Biochemist: The target is a bacterial nucleotidyl transferase of the AbiEii/AbiGii toxin family.

Its sequence: MTMLDGQSGVHASLARLGRRLLYEYADPIALVVCGGSALNVVGIAQRTTRDVDVLALAEETRGGVVLRTGSALPEAVVNAVARVGTDLGLRPDWLNMGPKDLVVIYGIPPGMLERLVRHQYGPSLTVFFIGRFDQVHFKVLAAADPHAQPHHMEDLNLRIKPSADELRAAVTWLLDRKTSPQFRARLKHVVNELGYEQAAADIP

The starting antibody Fv: VH: DVHLQESGPGLVKPSQSLSLTCYVTGYSFKSDDPLTWIRQFPGNKLEWMGYILGDGYIKYNPSLKNRISITRDTSKNQFFLKLNSVTAEDTASYYCAASYFEDDELKEYWGQGTTLTVSS VL: QIVLTQSPAIMSASPGEKVTLTCSASSTIHSQAMYWYQQKPGSSPKLWIYSGSNLASGVPARFSGSGSGTSYSLTISSLEAEDGASYFCHQRRRIPLTFGGGTKLEIK

The two are predicted to dock like this:
Amino acid sequence: MTMLDGQSGVHASLARLGRRLLYEYADPIALVVCGGSALNVVGIAQRTTRDVDVLALAEETRGGVVLRTGSALPEAVVNAVARVGTDLGLRPDWLNMGPKDLVVIYGIPPGMLERLVRHQYGPSLTVFFIGRFDQVHFKVLAAADPHAQPHHMEDLNLRIKPSADELRAAVTWLLDRKTSPQFRARLKHVVNELGYEQAAADIP
Amino acid sequence: DVHLQESGPGLVKPSQSLSLTCYVTGYSFKSDDPLTWIRQFPGNKLEWMGYILGDGYIKYNPSLKNRISITRDTSKNQFFLKLNSVTAEDTASYYCAASYFEDDELKEYWGQGTTLTVSS
Amino acid sequence: QIVLTQSPAIMSASPGEKVTLTCSASSTIHSQAMYWYQQKPGSSPKLWIYSGSNLASGVPARFSGSGSGTSYSLTISSLEAEDGASYFCHQRRRIPLTFGGGTKLEIK
């Protein structure tokens, strides 16, 4: 299975998808992307990732970006993703909506839509990458999961290296949404592992 | 060095079918590369007729949809135009073109064109 | 279908002049769907500018493409004798993919 490598690999795969969607004359689509692919594009990470994680569909309006929460990828897009995957040696669903439930369950960090990094891949594909500030929110959530994979903490500690302000914003956002003692204990552990011992102690 | 060349009859009678072949050298068709037919009428007006992608996916100009067929043979590195029920209004120079991306740069090559005259 | 209108149909200019060729679309198109072709007498069209503003291989830097919405242009910053040709705009936003009627640029 071929992996998407660094920023240039993500852009190349998305450019191929944009061209295929154009040539099939699929309806134009806009996507919000998170995870390792977003970290690669914004220059925070250079590690291999398995796929492009679509958090939600989006629309550009005069008032800004609007999420289409709960919407699935159109079948024409799924088919084009599979065809590009075959050509590039990627899995058929290398672009997928695996993390879409995060938005349904937790919403989005305040102001995230104004901080998105926009990339245009021809007339048919627009991608909004979640920047480092908002990625901290989702990565802290992932690292505090009872079954957290080690790479979430690795990304936080070695690649993103959140500032105190970034971490406080993420902690505040998460505590407003999850109040169990077990979650707070895991969150304290994550914050402490990042070297912010006083911030960890301040979590109620 | 990429080269395209059209080949066809030059003269066709009304109501018959036009058949053209595009011979391609220096480049092998990839699955999402468009292989396109364009014609240029007397007076220089250009008309996109349609394309076939290397994997066989097709788009036609709706004005020609009932008369046009575009096919390709990847083993021979050739693609083909058939236009049925021709009239004098189909008299034009016919071009084939192939497009592909190389290092994020679009490359597009056209044949030299072949003139078709529809006359009794 | 999207109609592309190029005016004037014929334009004359001298070497060294700045030349702007225009293309007007009957409805809004994405700027990256605008393409330009150069055609010299007796030759087939050649891709000149693609996806709005990208120069095709071998196209001199004096050429540029710009525009958005319904208004597009090809500009030659300092005309050279070899630039005499017909120039066609072409949209790839909506089927049928249409061409403008062209502007013939004549060198004085």
């Amino acid at each position: 299975m071929t992996m998407l490598d660094g920023q240039s690999g993500v852009h190349a795969s998305l450019a191929r998808l944009g061209r295929r969607l154009l040539y099939e004359y699929a309806d134009p689509i806009a996507l919000v992307v998170c995870g390792g692919s977003a970290l690669n594009v914004v220059g925070i990470a250079q590690r291999t990732t398995r796929d492009v994680d679509v958090l939600a569909l989006a629309e550009e309006t005069r008032g800004g970006v609007v999420l289409r929460t709960g919407s699935a990828l159109p079948e024409a897009v799924v088919n084009a993703v599979a065809r590009v995957g075959t050509d590039l040696g990627l899995r058929p669903d290398w672009l997928n909506m695996g993390p879409k439930d995060l938005v349904v369950i937790y919403g989005i960090p305040p102001g995230m839509l104004e901080r998105l990094v926009r990339h245009q891949y021809g007339p048919s594909l627009t991608v909004f990458f979640i920047g480092r500030f908002d990625q901290v929110h989702f990565k802290v959530l992932a690292a505090a999961d009872p079954h957290a994979q080690p790479h979430h903490m690795e990304d936080l500690n070695l690649r993103i290296k959140p500032s105190a302000d970034e971490l406080r914003a993420a902690v505040t956002w998460l505590l407003d949404r999850k109040t169990s003692p077990q979650f707070r204990a895991r969150l304290k552990h994550v914050v402490n592992e990042l070297g912010y011992e006083q911030a960890a102690a301040d979590i109620p | 060095d990429v080269h395209l060349q059209e080949s066809g009859p030059g003269l066709v009678k009304p109501s018959q079918s036009l058949s053209l072949t595009c011979y391609v050298t220096g480049y092998s068709f990839k699955s999402d590369d468009p292989l396109t037919w364009i014609r240029q009428f007397p007076g220089n007006k250009l008309e996109w007729m349609g394309y076939i992608l290397g994997d066989g996916y097709i788009k036609y100009n709706p004005s020609l949809k009932n008369r046009i067929s575009i096919t390709r043979d990847t083993s021979k590195n050739q693609f083909f135009l058939k236009l049925n029920s021709v009239t004098a209004e189909d008299t034009a120079s016919y071009y084939c073109a192939a497009s592909y991306f190389e290092d994020d740069e679009l490359k597009e090559y056209w044949g030299q064109g072949t003139t078709l005259t529809v006359s009794s | 279908q999207i109609v592309l209108t190029q005016s004037p149909a014929i334009m004359s200019a001298s070497p060294g002049e700045k030349v702007t060729l225009t293309c007007s679309a009957s409805s809004t198109i994405h700027s990256q769907a605008m393409y330009w072709y150069q055609q010299k007498p007796g030759s087939s069209p050649k891709l000149w500018i693609y996806s709005g503003s990208n120069l095709a291989s071998g196209v001199p830097a004096r050429f540029s493409g710009s525009g958005s919405g319904t208004s597009y242009s090809l500009t030659i910053s300092s005309l050279e004798a070899e630039d005499g040709a017909s120039y066609f705009c072409h949209q790839r936003r909506r089927i049928p993919l249409t061409f403008g009627g062209g502007t013939k640029l004549e060198i004085k």

Structural biologist: Every structure and binding outcome here is computed, not measured.

Biochemist: Numbering each chain sequentially, with H: for heavy, L: for light and no prefix for the target, the first mutation is H:P34M. What happens?

Structural biologist: This CDR-H1 proline rests against Y23. The mutation is predicted to diminish binding, so the start remains our working design. The mutant cannot be placed reliably on the target, leaving its contacts unknown. Methionine may be too long for the space beside Y23.

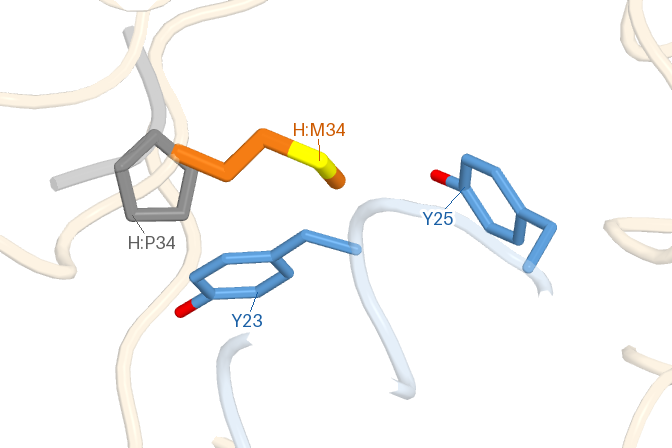
H:P34M near Y23 and Y25, with the old side chain gray, the new one orange and target residues blue. Here and below, any dashes link polar atoms that lie close in one sampled model; the text goes by what most predictions agree on, which may be fewer bonds.

Biochemist: What about L:R93W, in CDR-L3?

Structural biologist: The arginine only grazes Y25 and P28. This mutant comes out ahead in the prediction and becomes the working design. Tryptophan lies against both P28 and P123. Proline rings pair well with aromatic faces, so a broad indole probably suits this patch better than a flexible, charged side chain.

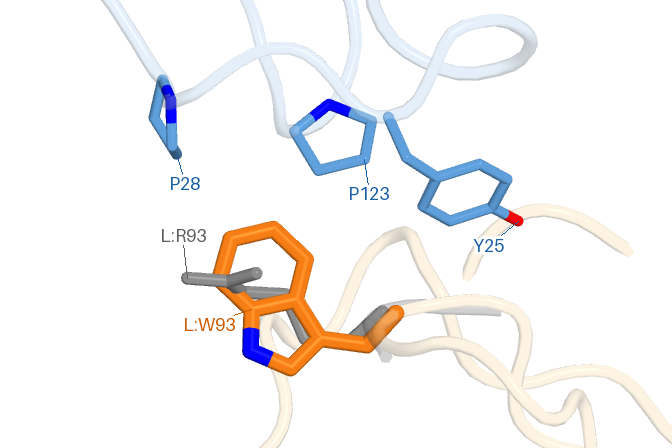
L:R93W with target residues Y25, P28 and P123.

Biochemist: How do H:Y57F and H:F101Y fare together?

Structural biologist: In the working design, H:Y57 of CDR-H2 touches E24 and R83, while H:F101 of CDR-H3 leans on R19. The pair is predicted to boost binding, and both mutations are carried forward. H:F57 keeps E24 but not R83, and H:Y101 stays against R19. One ring loses a hydroxyl and the other gains one, but the contacts don't explain the improvement, and this mutant alone cannot apportion the credit.

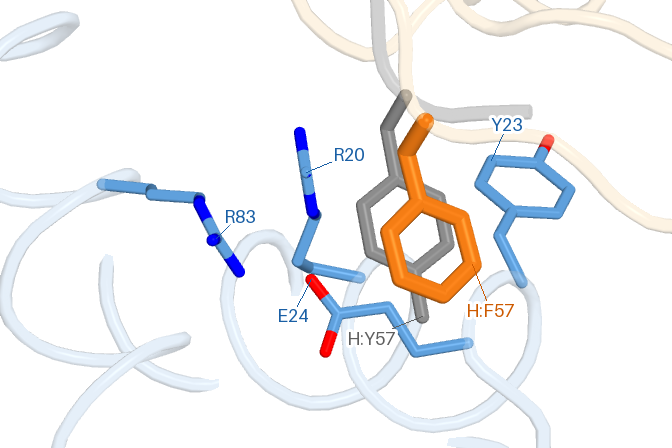
H:Y57F with target residues R20, Y23, E24 and R83.

Biochemist: And H:P34I combined with L:H30Y?

Structural biologist: H:P34 sits against Y23, and L:H30, in CDR-L1, against P123. The mutant underperforms badly in silico, and neither mutation is kept. Isoleucine still reaches Y23, but the new tyrosine finds no steady partner. L:Q32 also loses its packing against G122 and P123, and L:W93 comes off P28. Extra bulk may unsettle the light chain's fit, though either mutation could be responsible.

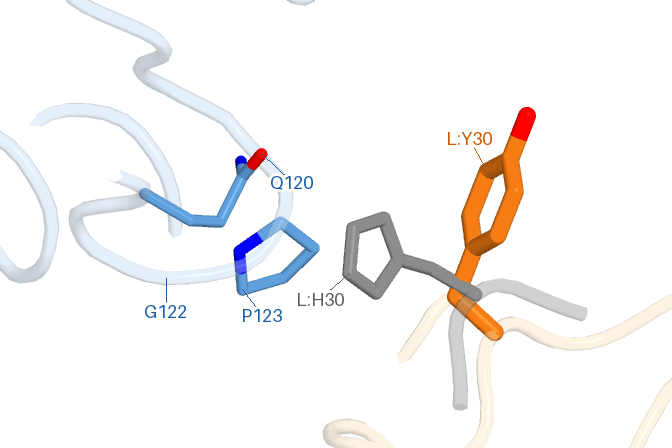
L:H30Y with target residues Q120, G122 and P123.

Biochemist: What does H:S31L with L:I95Y do?

Structural biologist: H:S31 in CDR-H1 hydrogen-bonds to D87, and L:I95 in CDR-L3 contacts Y25. The combination is predicted to be strongly deleterious and is dropped. No dependable binding arrangement emerges. Leucine lacks serine's hydrogen-bonding hydroxyl, and tyrosine might crowd Y25, but the two effects cannot be separated.

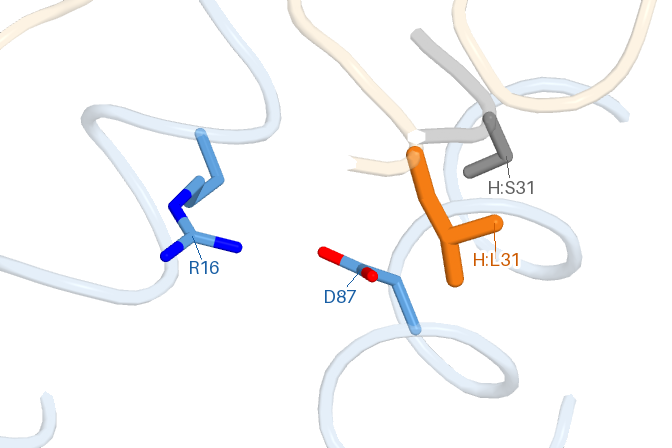
H:S31L with target residues R16 and D87.

Biochemist: How does H:P34A compare?

Structural biologist: Again, the proline's partner is Y23. Alanine is predicted to be neutral, so the working design keeps proline. The Y23 contact survives, and nearby H:D32 gains a salt bridge to R20. Taken with the methionine result, this suggests that compactness matters more here than the proline ring itself.

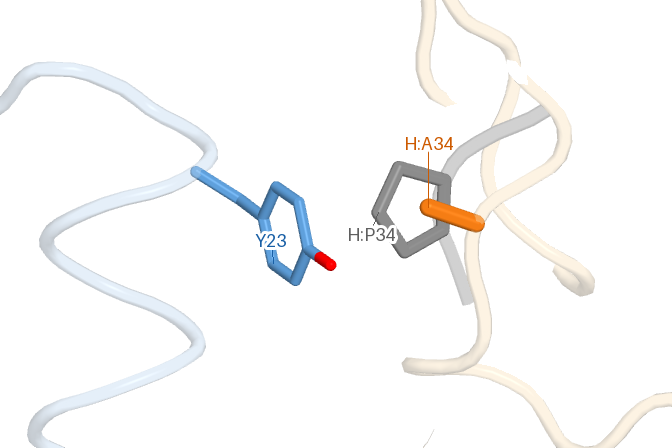
H:P34A beside target residue Y23.

Biochemist: What happens with the reversal H:F57Y?

Structural biologist: The phenylalanine lies against E24. The mutant comes out level in the prediction, and phenylalanine stays. Tyrosine makes the same contact, so its hydroxyl seems to matter little. Because this mutant retains H:Y101, it also points to H:F101Y as the likely source of that pair's earlier gain.

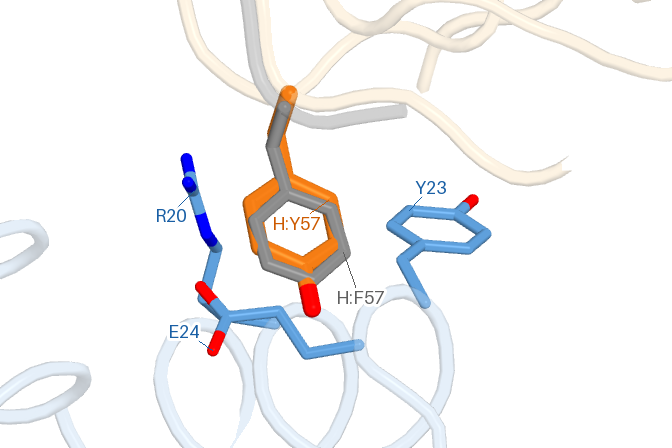
H:F57Y with target residues R20, Y23 and E24.

Biochemist: And L:R92V, in CDR-L3?

Structural biologist: The arginine hydrogen-bonds to Y25 through its own backbone. Valine is predicted to be beneficial and joins the working design. The backbone bond persists, as it needs no particular side chain, and L:A33 gains a contact with P123. Perhaps a compact, uncharged residue lets the light-chain loops settle more closely against the target.

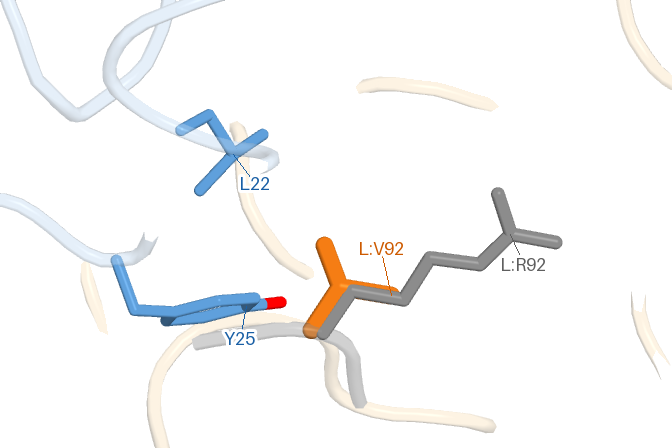
L:R92V with target residues L22 and Y25.

Biochemist: What does H:F57T do?

Structural biologist: It removes the ring that rests on E24. The predicted effect is neutral, leaving the working design unchanged. Threonine hydrogen-bonds to R20, and H:K59 gains a hydrogen bond to the E24 backbone. Meanwhile H:L53 loses contact with R20, and H:K59 with Y25. The new polar bonds may offset the lost packing, so an aromatic ring appears optional here.

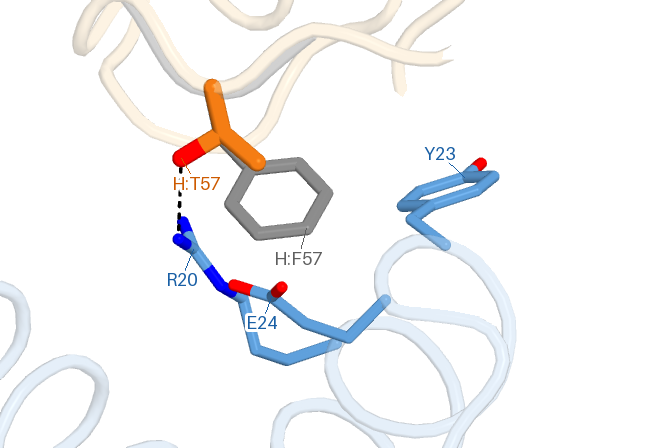
H:F57T with target residues R20, Y23 and E24.

Biochemist: How about H:Y51L, in CDR-H2?

Structural biologist: This tyrosine both presses against Y23 and hydrogen-bonds to its backbone. The mutant comes out far behind in the prediction, so tyrosine stays. Leucine contacts Y25 instead. Although H:D32 picks up R20, Y25 loses its contact with H:K59 and its bond to the L:V92 backbone. The tyrosine's ring and hydroxyl probably fix the antibody's position on Y23 in a way a shorter, purely nonpolar residue cannot.

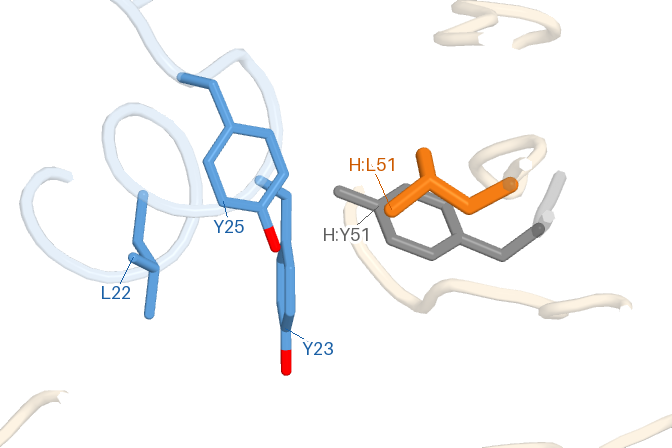
H:Y51L with target residues L22, Y23 and Y25.

Biochemist: What is the result for H:Y101E?

Structural biologist: The tyrosine lies along R19. Glutamate is predicted to diminish binding and is not adopted. It still touches R19 and even forms a salt bridge with it. However, pulling a carboxylate out of water has a cost that an ion pair doesn't always repay, and an aromatic face may be the better partner for this arginine. H:D32 also loses its packing against R16, which could contribute.

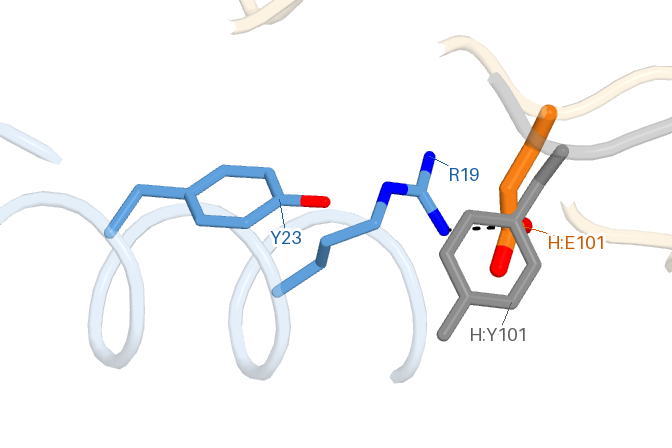
H:Y101E with target residues R19 and Y23.

Biochemist: And H:L53W, in CDR-H2?

Structural biologist: Leucine nestles against R20 and Y23. The mutant underperforms by a wide margin in silico, so leucine is retained. Tryptophan touches the same two residues, but its surroundings change. H:K30 and the backbones of H:S31 and H:D32 engage D87, while packing is lost between H:D32 and R16, H:P34 and Y23, and H:K59 and Y25. The large ring seems to fit only by displacing its neighbours.

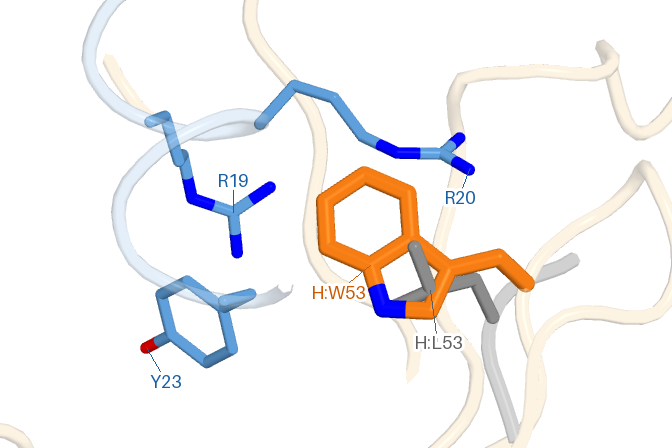
H:L53W with target residues R19, R20 and Y23.

Biochemist: What about H:L53E together with H:D55N?

Structural biologist: H:L53 covers R20 and Y23, and H:D55, in the same loop, forms a salt bridge with R20. The pair is predicted to diminish binding sharply and is discarded. The mutant's placement is too uncertain to assign contacts. It puts a charge at a hydrophobic contact and removes one from an ion pair, and either could account for the decline.

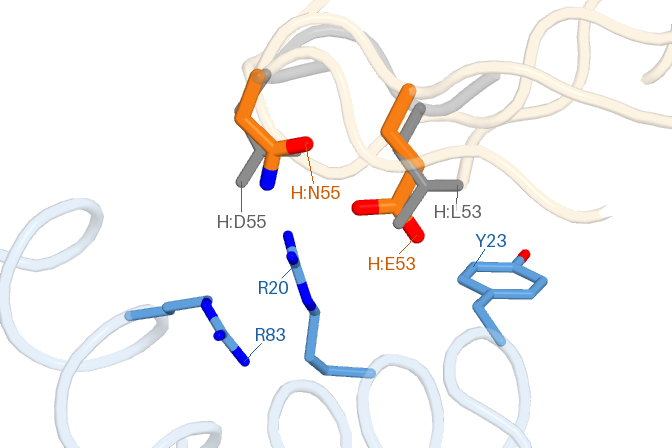
H:L53E and H:D55N, overlaid on the working design's pose, with target residues R20, Y23 and R83.

Biochemist: How does H:D32I fare, in CDR-H1?

Structural biologist: The aspartate lies against R16 and forms a salt bridge with it, though it also sits near the like-charged D87. The mutant comes out behind in the prediction, and aspartate stays. Isoleucine touches R16, R19, R20 and Y23, and the H:S31 backbone bonds to R20, while H:L53 loses that arginine. Broader contact and relief from repulsion apparently don't compensate for the missing salt bridge.

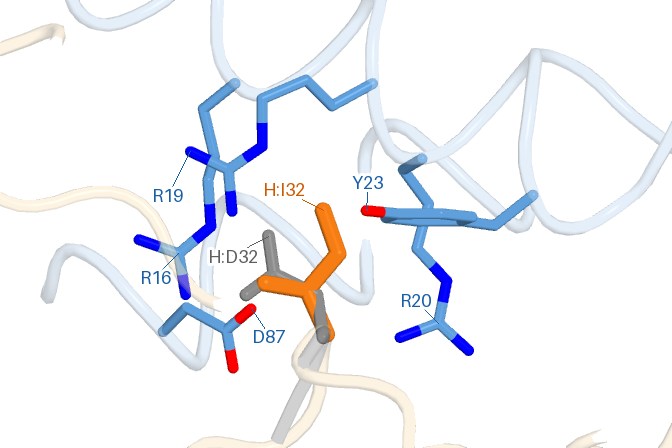
H:D32I with target residues R16, R19, R20, Y23 and D87.

Biochemist: What does L:A33F do, in CDR-L1?

Structural biologist: The alanine's methyl group meets P123. Phenylalanine is predicted to be highly deleterious and is not kept. It reaches L22, G122 and P123, and H:S31 and H:D32 gain contacts with R20. Yet L:H30 leaves P123, H:K59 leaves Y25, and H:D32 no longer packs against R16. Changes across both chains suggest that the ring acts as a wedge, shifting the whole interface.

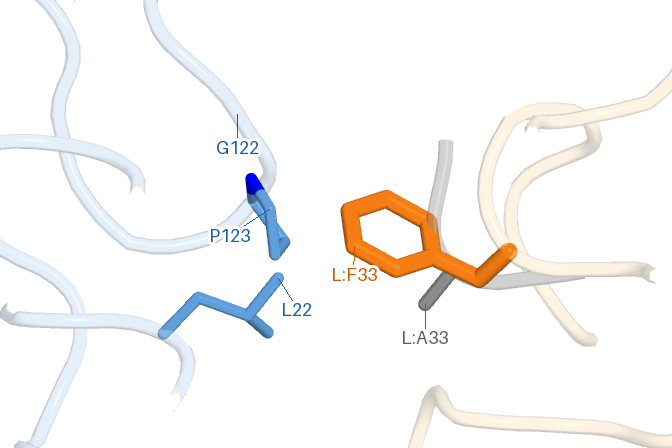
L:A33F with target residues L22, G122 and P123.

Biochemist: Which design is best overall?

Structural biologist: The one carrying H:Y57F, H:F101Y, L:R92V and L:R93W. It comes out far ahead of the start in the prediction, with a confidently modelled interface.

Its sequence: VH: DVHLQESGPGLVKPSQSLSLTCYVTGYSFKSDDPLTWIRQFPGNKLEWMGYILGDGFIKYNPSLKNRISITRDTSKNQFFLKLNSVTAEDTASYYCAASYYEDDELKEYWGQGTTLTVSS VL: QIVLTQSPAIMSASPGEKVTLTCSASSTIHSQAMYWYQQKPGSSPKLWIYSGSNLASGVPARFSGSGSGTSYSLTISSLEAEDGASYFCHQVWRIPLTFGGGTKLEIK

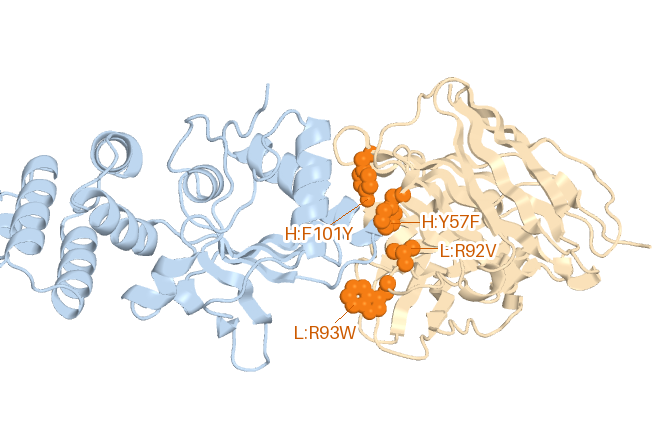
The final complex, with the target pale blue, the antibody pale orange and side chains that differ from the start as orange spheres.

Biochemist: So what does this target want from a binder?

Structural biologist: Along the helix from R16 to E24, the predictions favor a tyrosine at H:51 to hold Y23, a medium-sized hydrophobic residue such as leucine at H:53, and proline or alanine at H:34. The arginines take different partners: aspartate at H:32 for R16, but tyrosine over glutamate at H:101 for R19. H:57 is permissive, accepting phenylalanine, tyrosine or threonine.

Against the target's loops, they favor tryptophan at L:93 to span P28 and P123, a small residue at L:33, and valine over arginine at L:92, whose backbone bonds to Y25. It also seems prudent to preserve H:S31 for D87, H:D55 for R20, L:H30 for P123 and L:I95 for Y25, although that evidence comes only from double mutants.

The predictions argue against added bulk at H:34, H:53 and L:33, and against giving up the H:Y51 anchor or the H:D32 salt bridge. A large ring is favored where the old residue hardly reaches the target, and disfavored where a smaller one already fits.